Biochemist: A PDZ groove poses a double chemical problem: a binder must satisfy an exposed backbone edge while fitting side chains between a strand and a helix. Our target is the PDZ domain of human PDZ domain-containing protein 7.

Its sequence is: SVRVEKSPAGRLGFSVRGGSEHGLGIFVSKVEEGSSAERAGLCVGDKITEVNGLSLESTTMGSAVKVLTSSSRLHMMVRRMGR

The starting minibinder, of 94 residues, is: SNEEDARRAVEEVKKEGGIVWLKMMIGPTEEVVRRVSDIFKKYVDKNALVTEDNLEKMLEEIAGLPQGTMEFHFRLEKMKDGRIRVRIDFILVL

This is the structural model for those sequences.
Amino acid sequence: SVRVEKSPAGRLGFSVRGGSEHGLGIFVSKVEEGSSAERAGLCVGDKITEVNGLSLESTTMGSAVKVLTSSSRLHMMVRRMGR
Amino acid sequence: SNEEDARRAVEEVKKEGGIVWLKMMIGPTEEVVRRVSDIFKKYVDKNALVTEDNLEKMLEEIAGLPQGTMEFHFRLEKMKDGRIRVRIDFILVL
């Protein structure tokens, strides 16, 4: 698991990319250098499968946005492809 | 603006047989993001296809949503029959 907290500036330090279709998943598209996300070990290409107990594998875009933006602390399950 | 970018993309895809990319900045509230999904489903059929006229209507409705920081990327591909295949992805900065 990966635990990321907002910095004093209010950012977690990563970006995600996802599609409107089921099964595309939500993937880390950018990790800011020096960020909480980087220190937590998050990597570009990681698939985020769960956040704070909620699965992102069959969720809607709106629900994914809500869970990713509504907390200062994210406990995430990620899957690293090809490793 | 989202509206200007949408109009340009529609004009571009009508005259070319290739792929056109369009980016809009919307949201990121759950309600606004859900409206993007609802509008998309209203116009685009189960095969991800839409007519040229309905593409224009769809993009105008989406472009009219509250502007914001969430990026929505549309891939528009004109098919041989004249319909447009539409794919939508998002990028959220956290």

Structural biologist: All the structures and binding outcomes here come from computation, and none from measurement. The binder's fourth strand runs along the groove, and its second helix meets the target's helix. Each round mutates the template, meaning the best design so far.

Biochemist: Round one is I88→Y. What does the isoleucine do?

Structural biologist: It sits in the fourth strand, hydrogen-bonded backbone to backbone with target S20. The variant is about level by the score, so the template stays. Tyrosine adds contact with target G19 and S20 and further bonding to S20, but binder F72 and L92 lose touch with target M61 and L68, respectively. The changes may cancel.

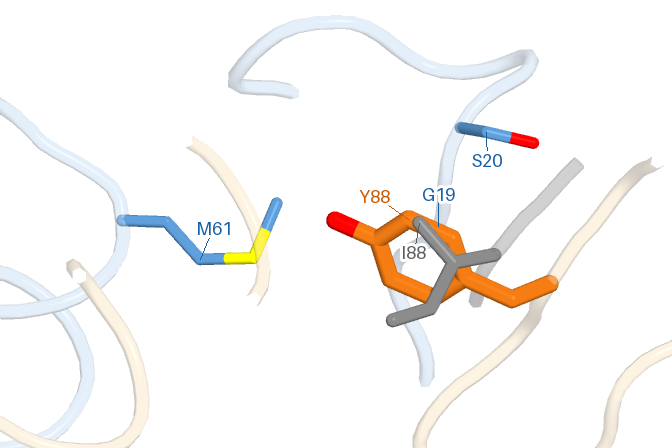
I88→Y near target G19, S20 and M61, with the old side chain gray, the new one orange and target residues blue. Dashes in these pictures mark polar contacts in a single prediction; the discussion ignores those that don't recur across predictions.

Biochemist: What about I26→F, in the binder's first strand?

Structural biologist: That isoleucine has no lasting contact with the target. The mutation underperforms in silico. Phenylalanine makes none either, and binder F72 leaves target M61, so the ring may disturb the binder's own packing.

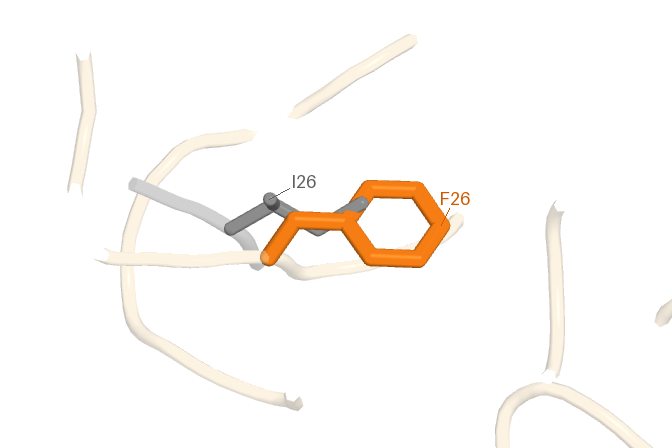
Binder I26→F, with no target residue near enough to draw.

Biochemist: And L94→F, at the binder's C terminus?

Structural biologist: Leucine nestles against target L12, F14 and L68 and bonds to the backbone of L12, G13 and F14. Phenylalanine is inferior by the score. It reaches target V16 and L74 but loses L12, backbone bond included. The larger ring probably shifts the terminus in its pocket.

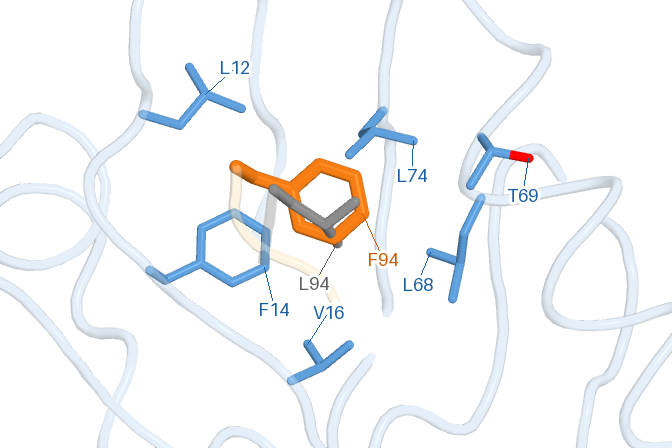
L94→F among target L12, F14, V16, L68 and L74.

Biochemist: Round four combines E30→R and F90→L.

Structural biologist: E30, on the second helix, touches target G62 and forms a salt bridge with K66. F90, on the fourth strand, rests on target G18, I26 and M61. The pair underperforms badly in silico. Arginine puts positive charge beside target K66, while leucine keeps the backbone bond to G18 but packs only against M61. Repulsion and poorer filling could both contribute.

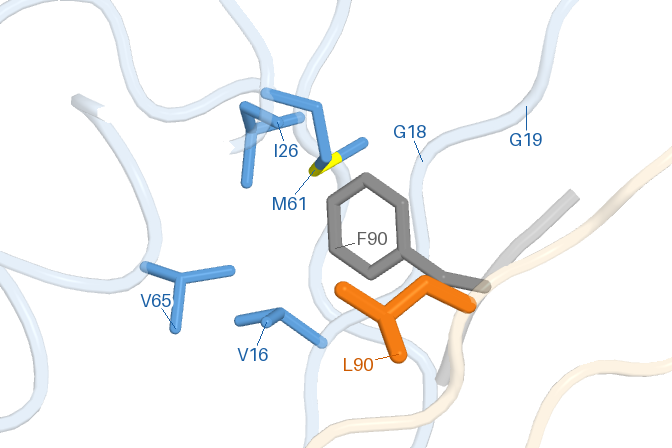
F90→L beside target G18, I26 and M61.

Biochemist: How do I88→N and F90→N fare together?

Structural biologist: The original residues pair with the backbone at target S20 and G18, with F90 also covering a nonpolar patch. This variant is far inferior by the score. It has no reliably predicted pose, so I can only suspect that small polar amides cannot replace the hydrophobic burial.

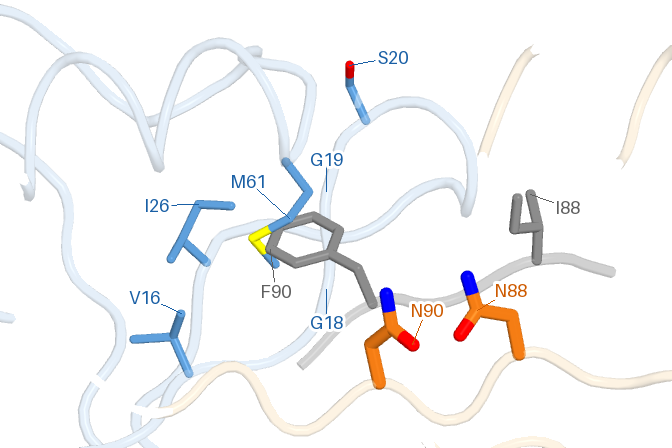
I88→N and F90→N with target G18, S20, I26 and M61.

Biochemist: Further along that strand, what does L92→F do?

Structural biologist: L92 bonds to the backbone of target V16 and fits among V16, V65, L68 and T69. In silico, the mutation underperforms. The backbone bond survives, but the ring misses target L68, and binder M70 loses target V65. The pocket seems better shaped for leucine.

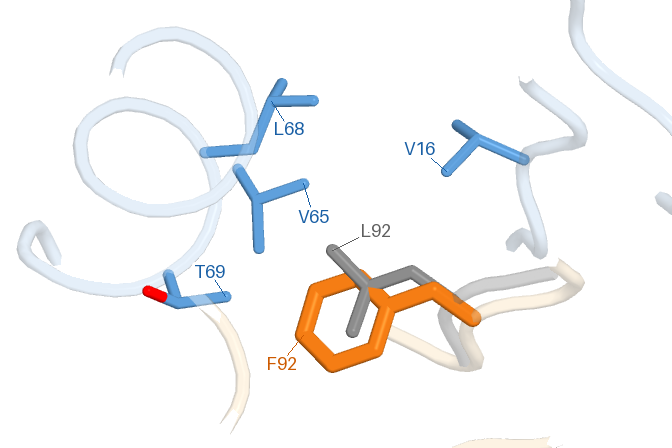
L92→F among target V16, V65, L68 and T69.

Biochemist: And L92→Y?

Structural biologist: It replaces the same leucine between target V16 and the target's helix, and it is far inferior by the score. No trustworthy pose emerges. Tyrosine plausibly adds the cost of burying a hydroxyl to an awkward ring fit.

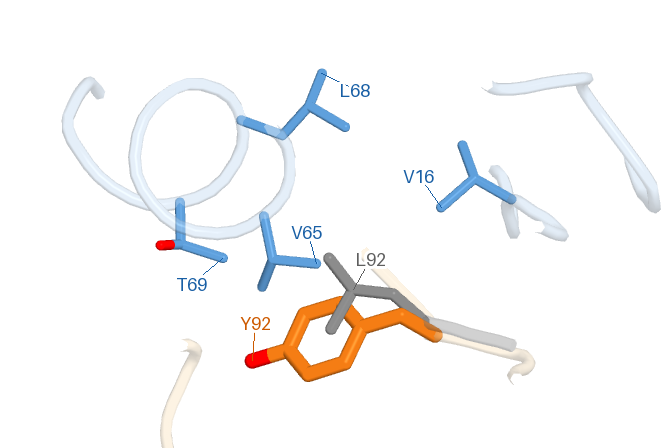
L92→Y with target V16, V65, L68 and T69.

Biochemist: Round eight is I88→T.

Structural biologist: Isoleucine's steady contact is its backbone bond to target S20. Threonine performs about the same in silico, and the starting design remains the template. The bond persists, which probably explains the tolerance.

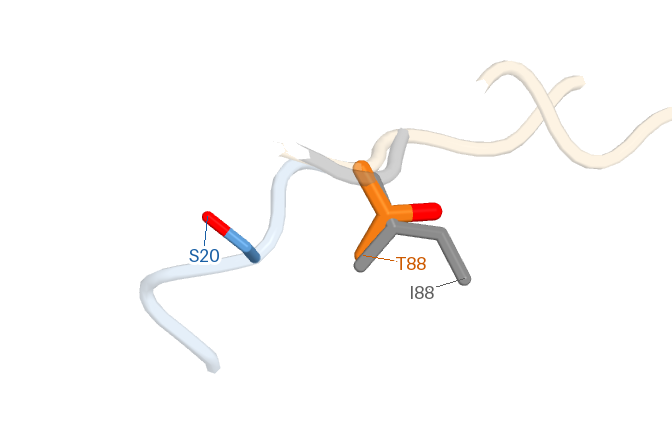
I88→T beside target S20.

Biochemist: What happens with L94→Q?

Structural biologist: That leucine fills the pocket lined by target L12, F14 and L68. Glutamine underperforms by a wide margin in silico. Its placement is too uncertain to assign contacts, but an amide would likely give up water for little return in so oily a pocket.

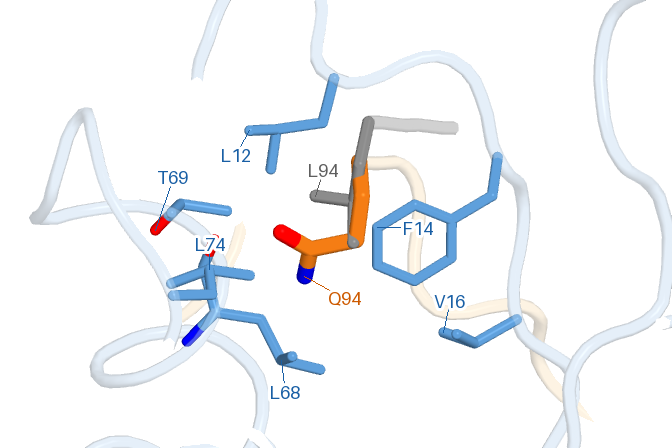
L94→Q laid onto the template's pose, near target L12, F14 and L68.

Biochemist: And its neighbour, V93→H?

Structural biologist: Valine only grazes target F14 and S15. Histidine is superior by the score, and this variant becomes the template. H93 hydrogen-bonds to target S15, so the gain probably comes from giving that serine a polar partner, which valine's side chain cannot be.

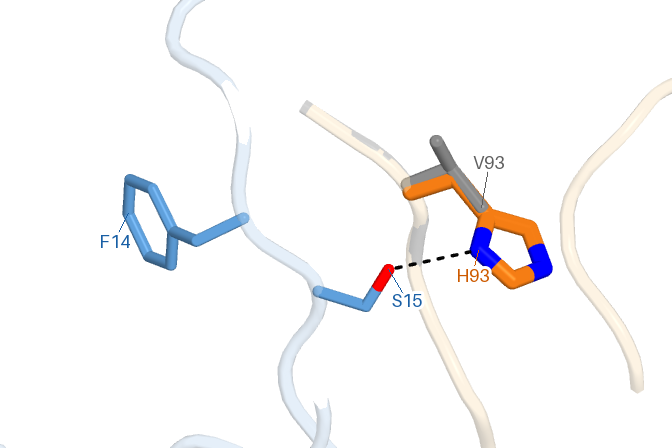
V93→H beside target F14 and S15.

Biochemist: With H93 in place, what about D89→F?

Structural biologist: In this template, D89 of the fourth strand lightly brushes target R17 through S20, although it forms a salt bridge with R17 in the starting model. The mutation underperforms in silico. Phenylalanine merely skims target G18 and G19, apparently sacrificing a favorable charge without burying its ring.

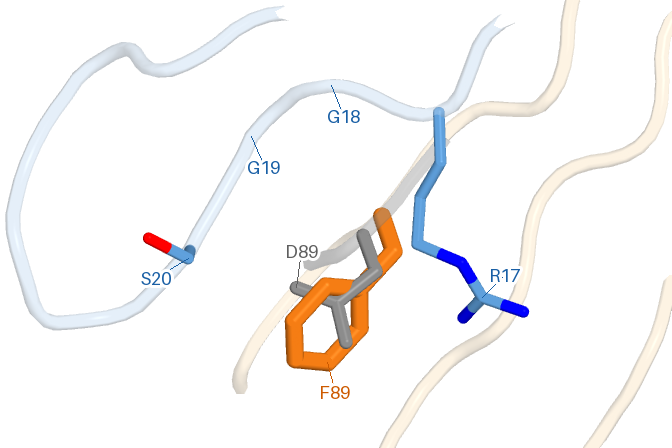
D89→F near target R17, G18, G19 and S20.

Biochemist: Round twelve is E30→D.

Structural biologist: Glutamate lies against target G62 and K66, pairing with the lysine's charge. The aspartate version is inferior by the score. It still touches both residues but loses the salt bridge, presumably because it is one methylene shorter.

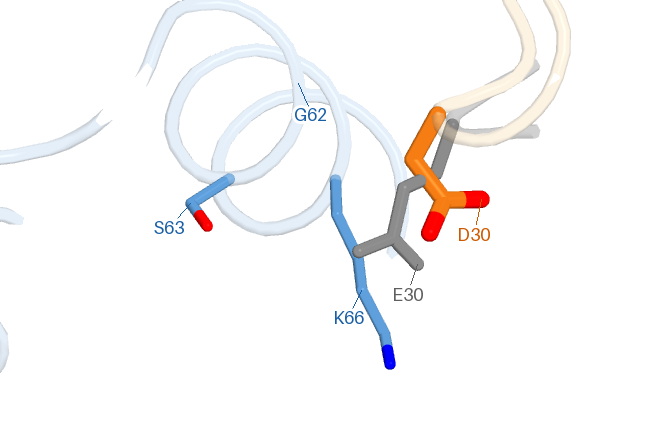
E30→D near target G62, S63 and K66.

Biochemist: What about E30→V with F90→Q?

Structural biologist: E30 supplies that salt bridge, and F90 covers target G18, I26 and M61. Together the mutations underperform in silico. Valine touches target K66 without a charge to offer. Glutamine bonds to target E21 and still meets M61, but the strand's backbone bonds to G18 and S20 disappear. Looser pairing and the missing bridge may both matter.

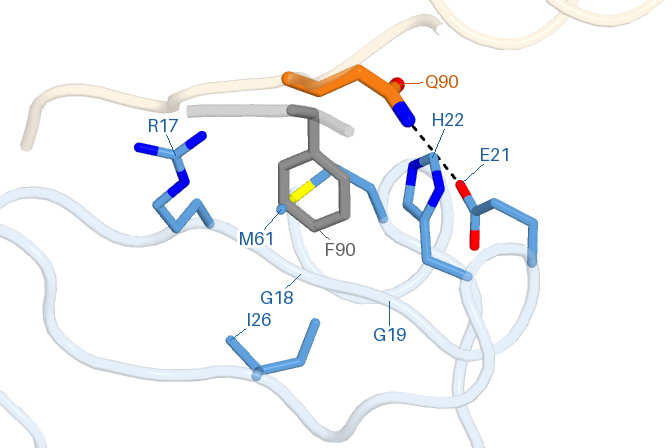
F90→Q with target G18, E21, I26 and M61.

Biochemist: How does I88→K compare?

Structural biologist: I88 still has its backbone bond to target S20. Lysine outperforms it in silico and joins H93 in the template. K88 makes only glancing contact with target G19, S20, E21 and M61, and the bond is no longer seen, so the contacts don't explain the gain. Attraction to target E21 is one possibility.

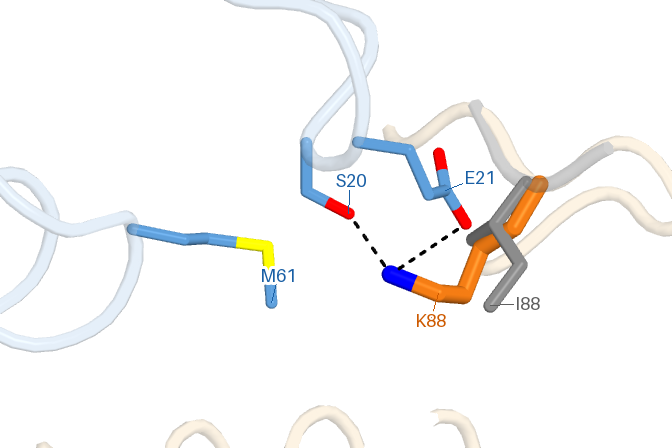
I88→K near target S20, E21 and M61.

Biochemist: Back on the binder's second helix, what does V33→Y do?

Structural biologist: Valine sits against target M61, G62 and V65. By the score, tyrosine is far inferior. It loses target V65, the salt bridge to target K66 breaks, and binder F72 and F90 part from target M61 and I26, respectively. The bulky ring probably wedges the helices apart.

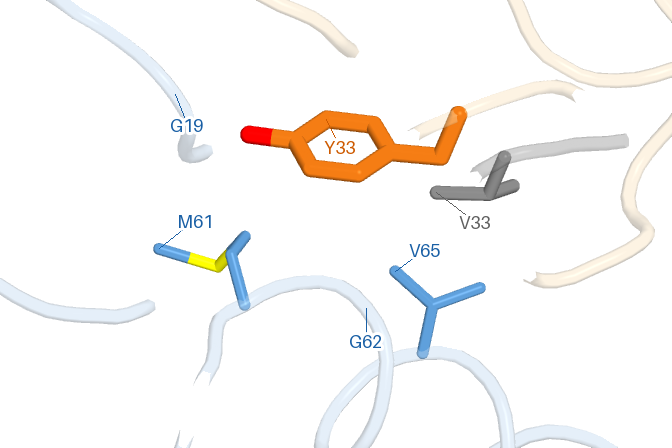
V33→Y beside target M61, G62 and V65.

Biochemist: Round sixteen pairs S37→E with K88→Y.

Structural biologist: S37, also on the second helix, scarcely reaches target M61, and K88 has only those glancing contacts. The pair outperforms the template in silico, so both are carried forward. E37 touches target M61 and hydrogen-bonds to the backbone of M61 and G62, plausibly capping the start of that helix. Y88 restores backbone pairing with target S20 and leans on S20 and M61. Binder V36 also meets target M61, and binder R87 gains a salt bridge to target E21, while E30 loses its bridge. Tyrosine makes little difference in round one, which hints at E37, but that template differs, so neither mutation earns sole credit.

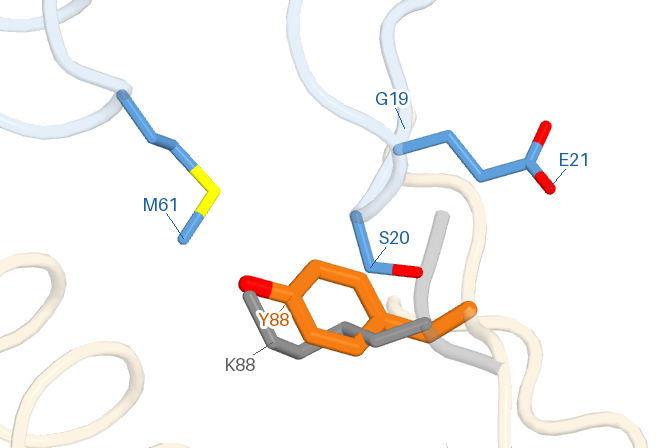
K88→Y with target G19, S20, E21 and M61.

Biochemist: And E30→T together with L94→W?

Structural biologist: E30 now simply rests on target G62 and K66, while L94 occupies the pocket of target L12, F14 and L68. The combination underperforms severely in silico. Threonine hardly reaches target K66 and T69. Tryptophan, like phenylalanine earlier, gains target V16 and L74 but loses packing and backbone bonding with L12. An oversized terminal residue is a likely cause, though the two effects cannot be separated.

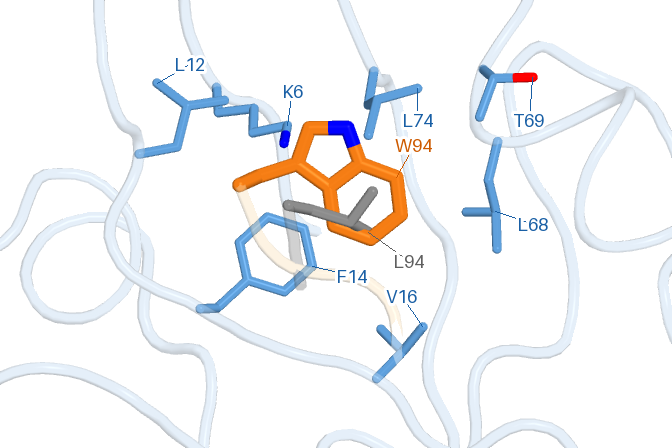
L94→W among target L12, F14, V16, L68 and L74.

Biochemist: Which design ranks highest overall?

Structural biologist: The one from round sixteen, which differs from the start by S37→E, I88→Y and V93→H. It is far superior to the start by the score, and its interface is confidently predicted.

Its sequence is: SNEEDARRAVEEVKKEGGIVWLKMMIGPTEEVVRRVEDIFKKYVDKNALVTEDNLEKMLEEIAGLPQGTMEFHFRLEKMKDGRIRVRYDFILHL

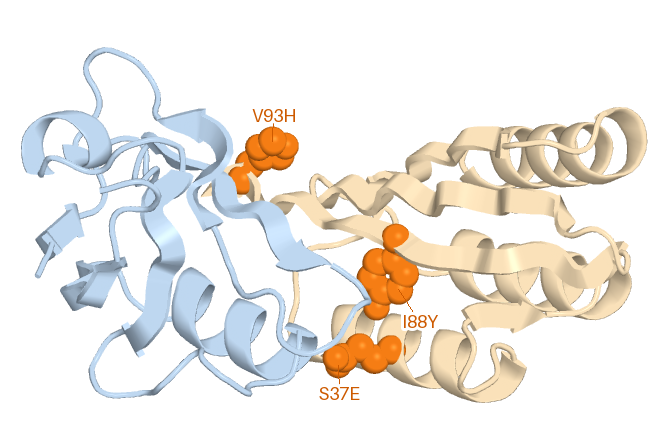
The whole final complex, with the target pale blue, the binder pale orange and the changed side chains E37, Y88 and H93 as orange spheres.

Biochemist: So what does this target want from a binder?

Structural biologist: The predictions favor a terminal strand whose positions 88, 90, 92 and 94 pair with the target's backbone, with phenylalanine at 90 and leucines at 92 and 94 filling nonpolar sites. Between them, they favor polar partners: histidine at 93 for target S15 and aspartate at 89 near target R17. Binder position 88 accepts varied side chains.

On the binder's helix, they favor a compact valine at 33, glutamate at 30 near target K66 and, at least alongside Y88, glutamate at 37 facing the backbone of target M61 and G62. They disfavor aromatic rings at binder positions 26, 33, 89, 92 and 94, a polar side chain at 94 and a shorter acid at 30. Judging only from paired mutations, positive charge at 30 and smaller or polar replacements for F90 are also best avoided.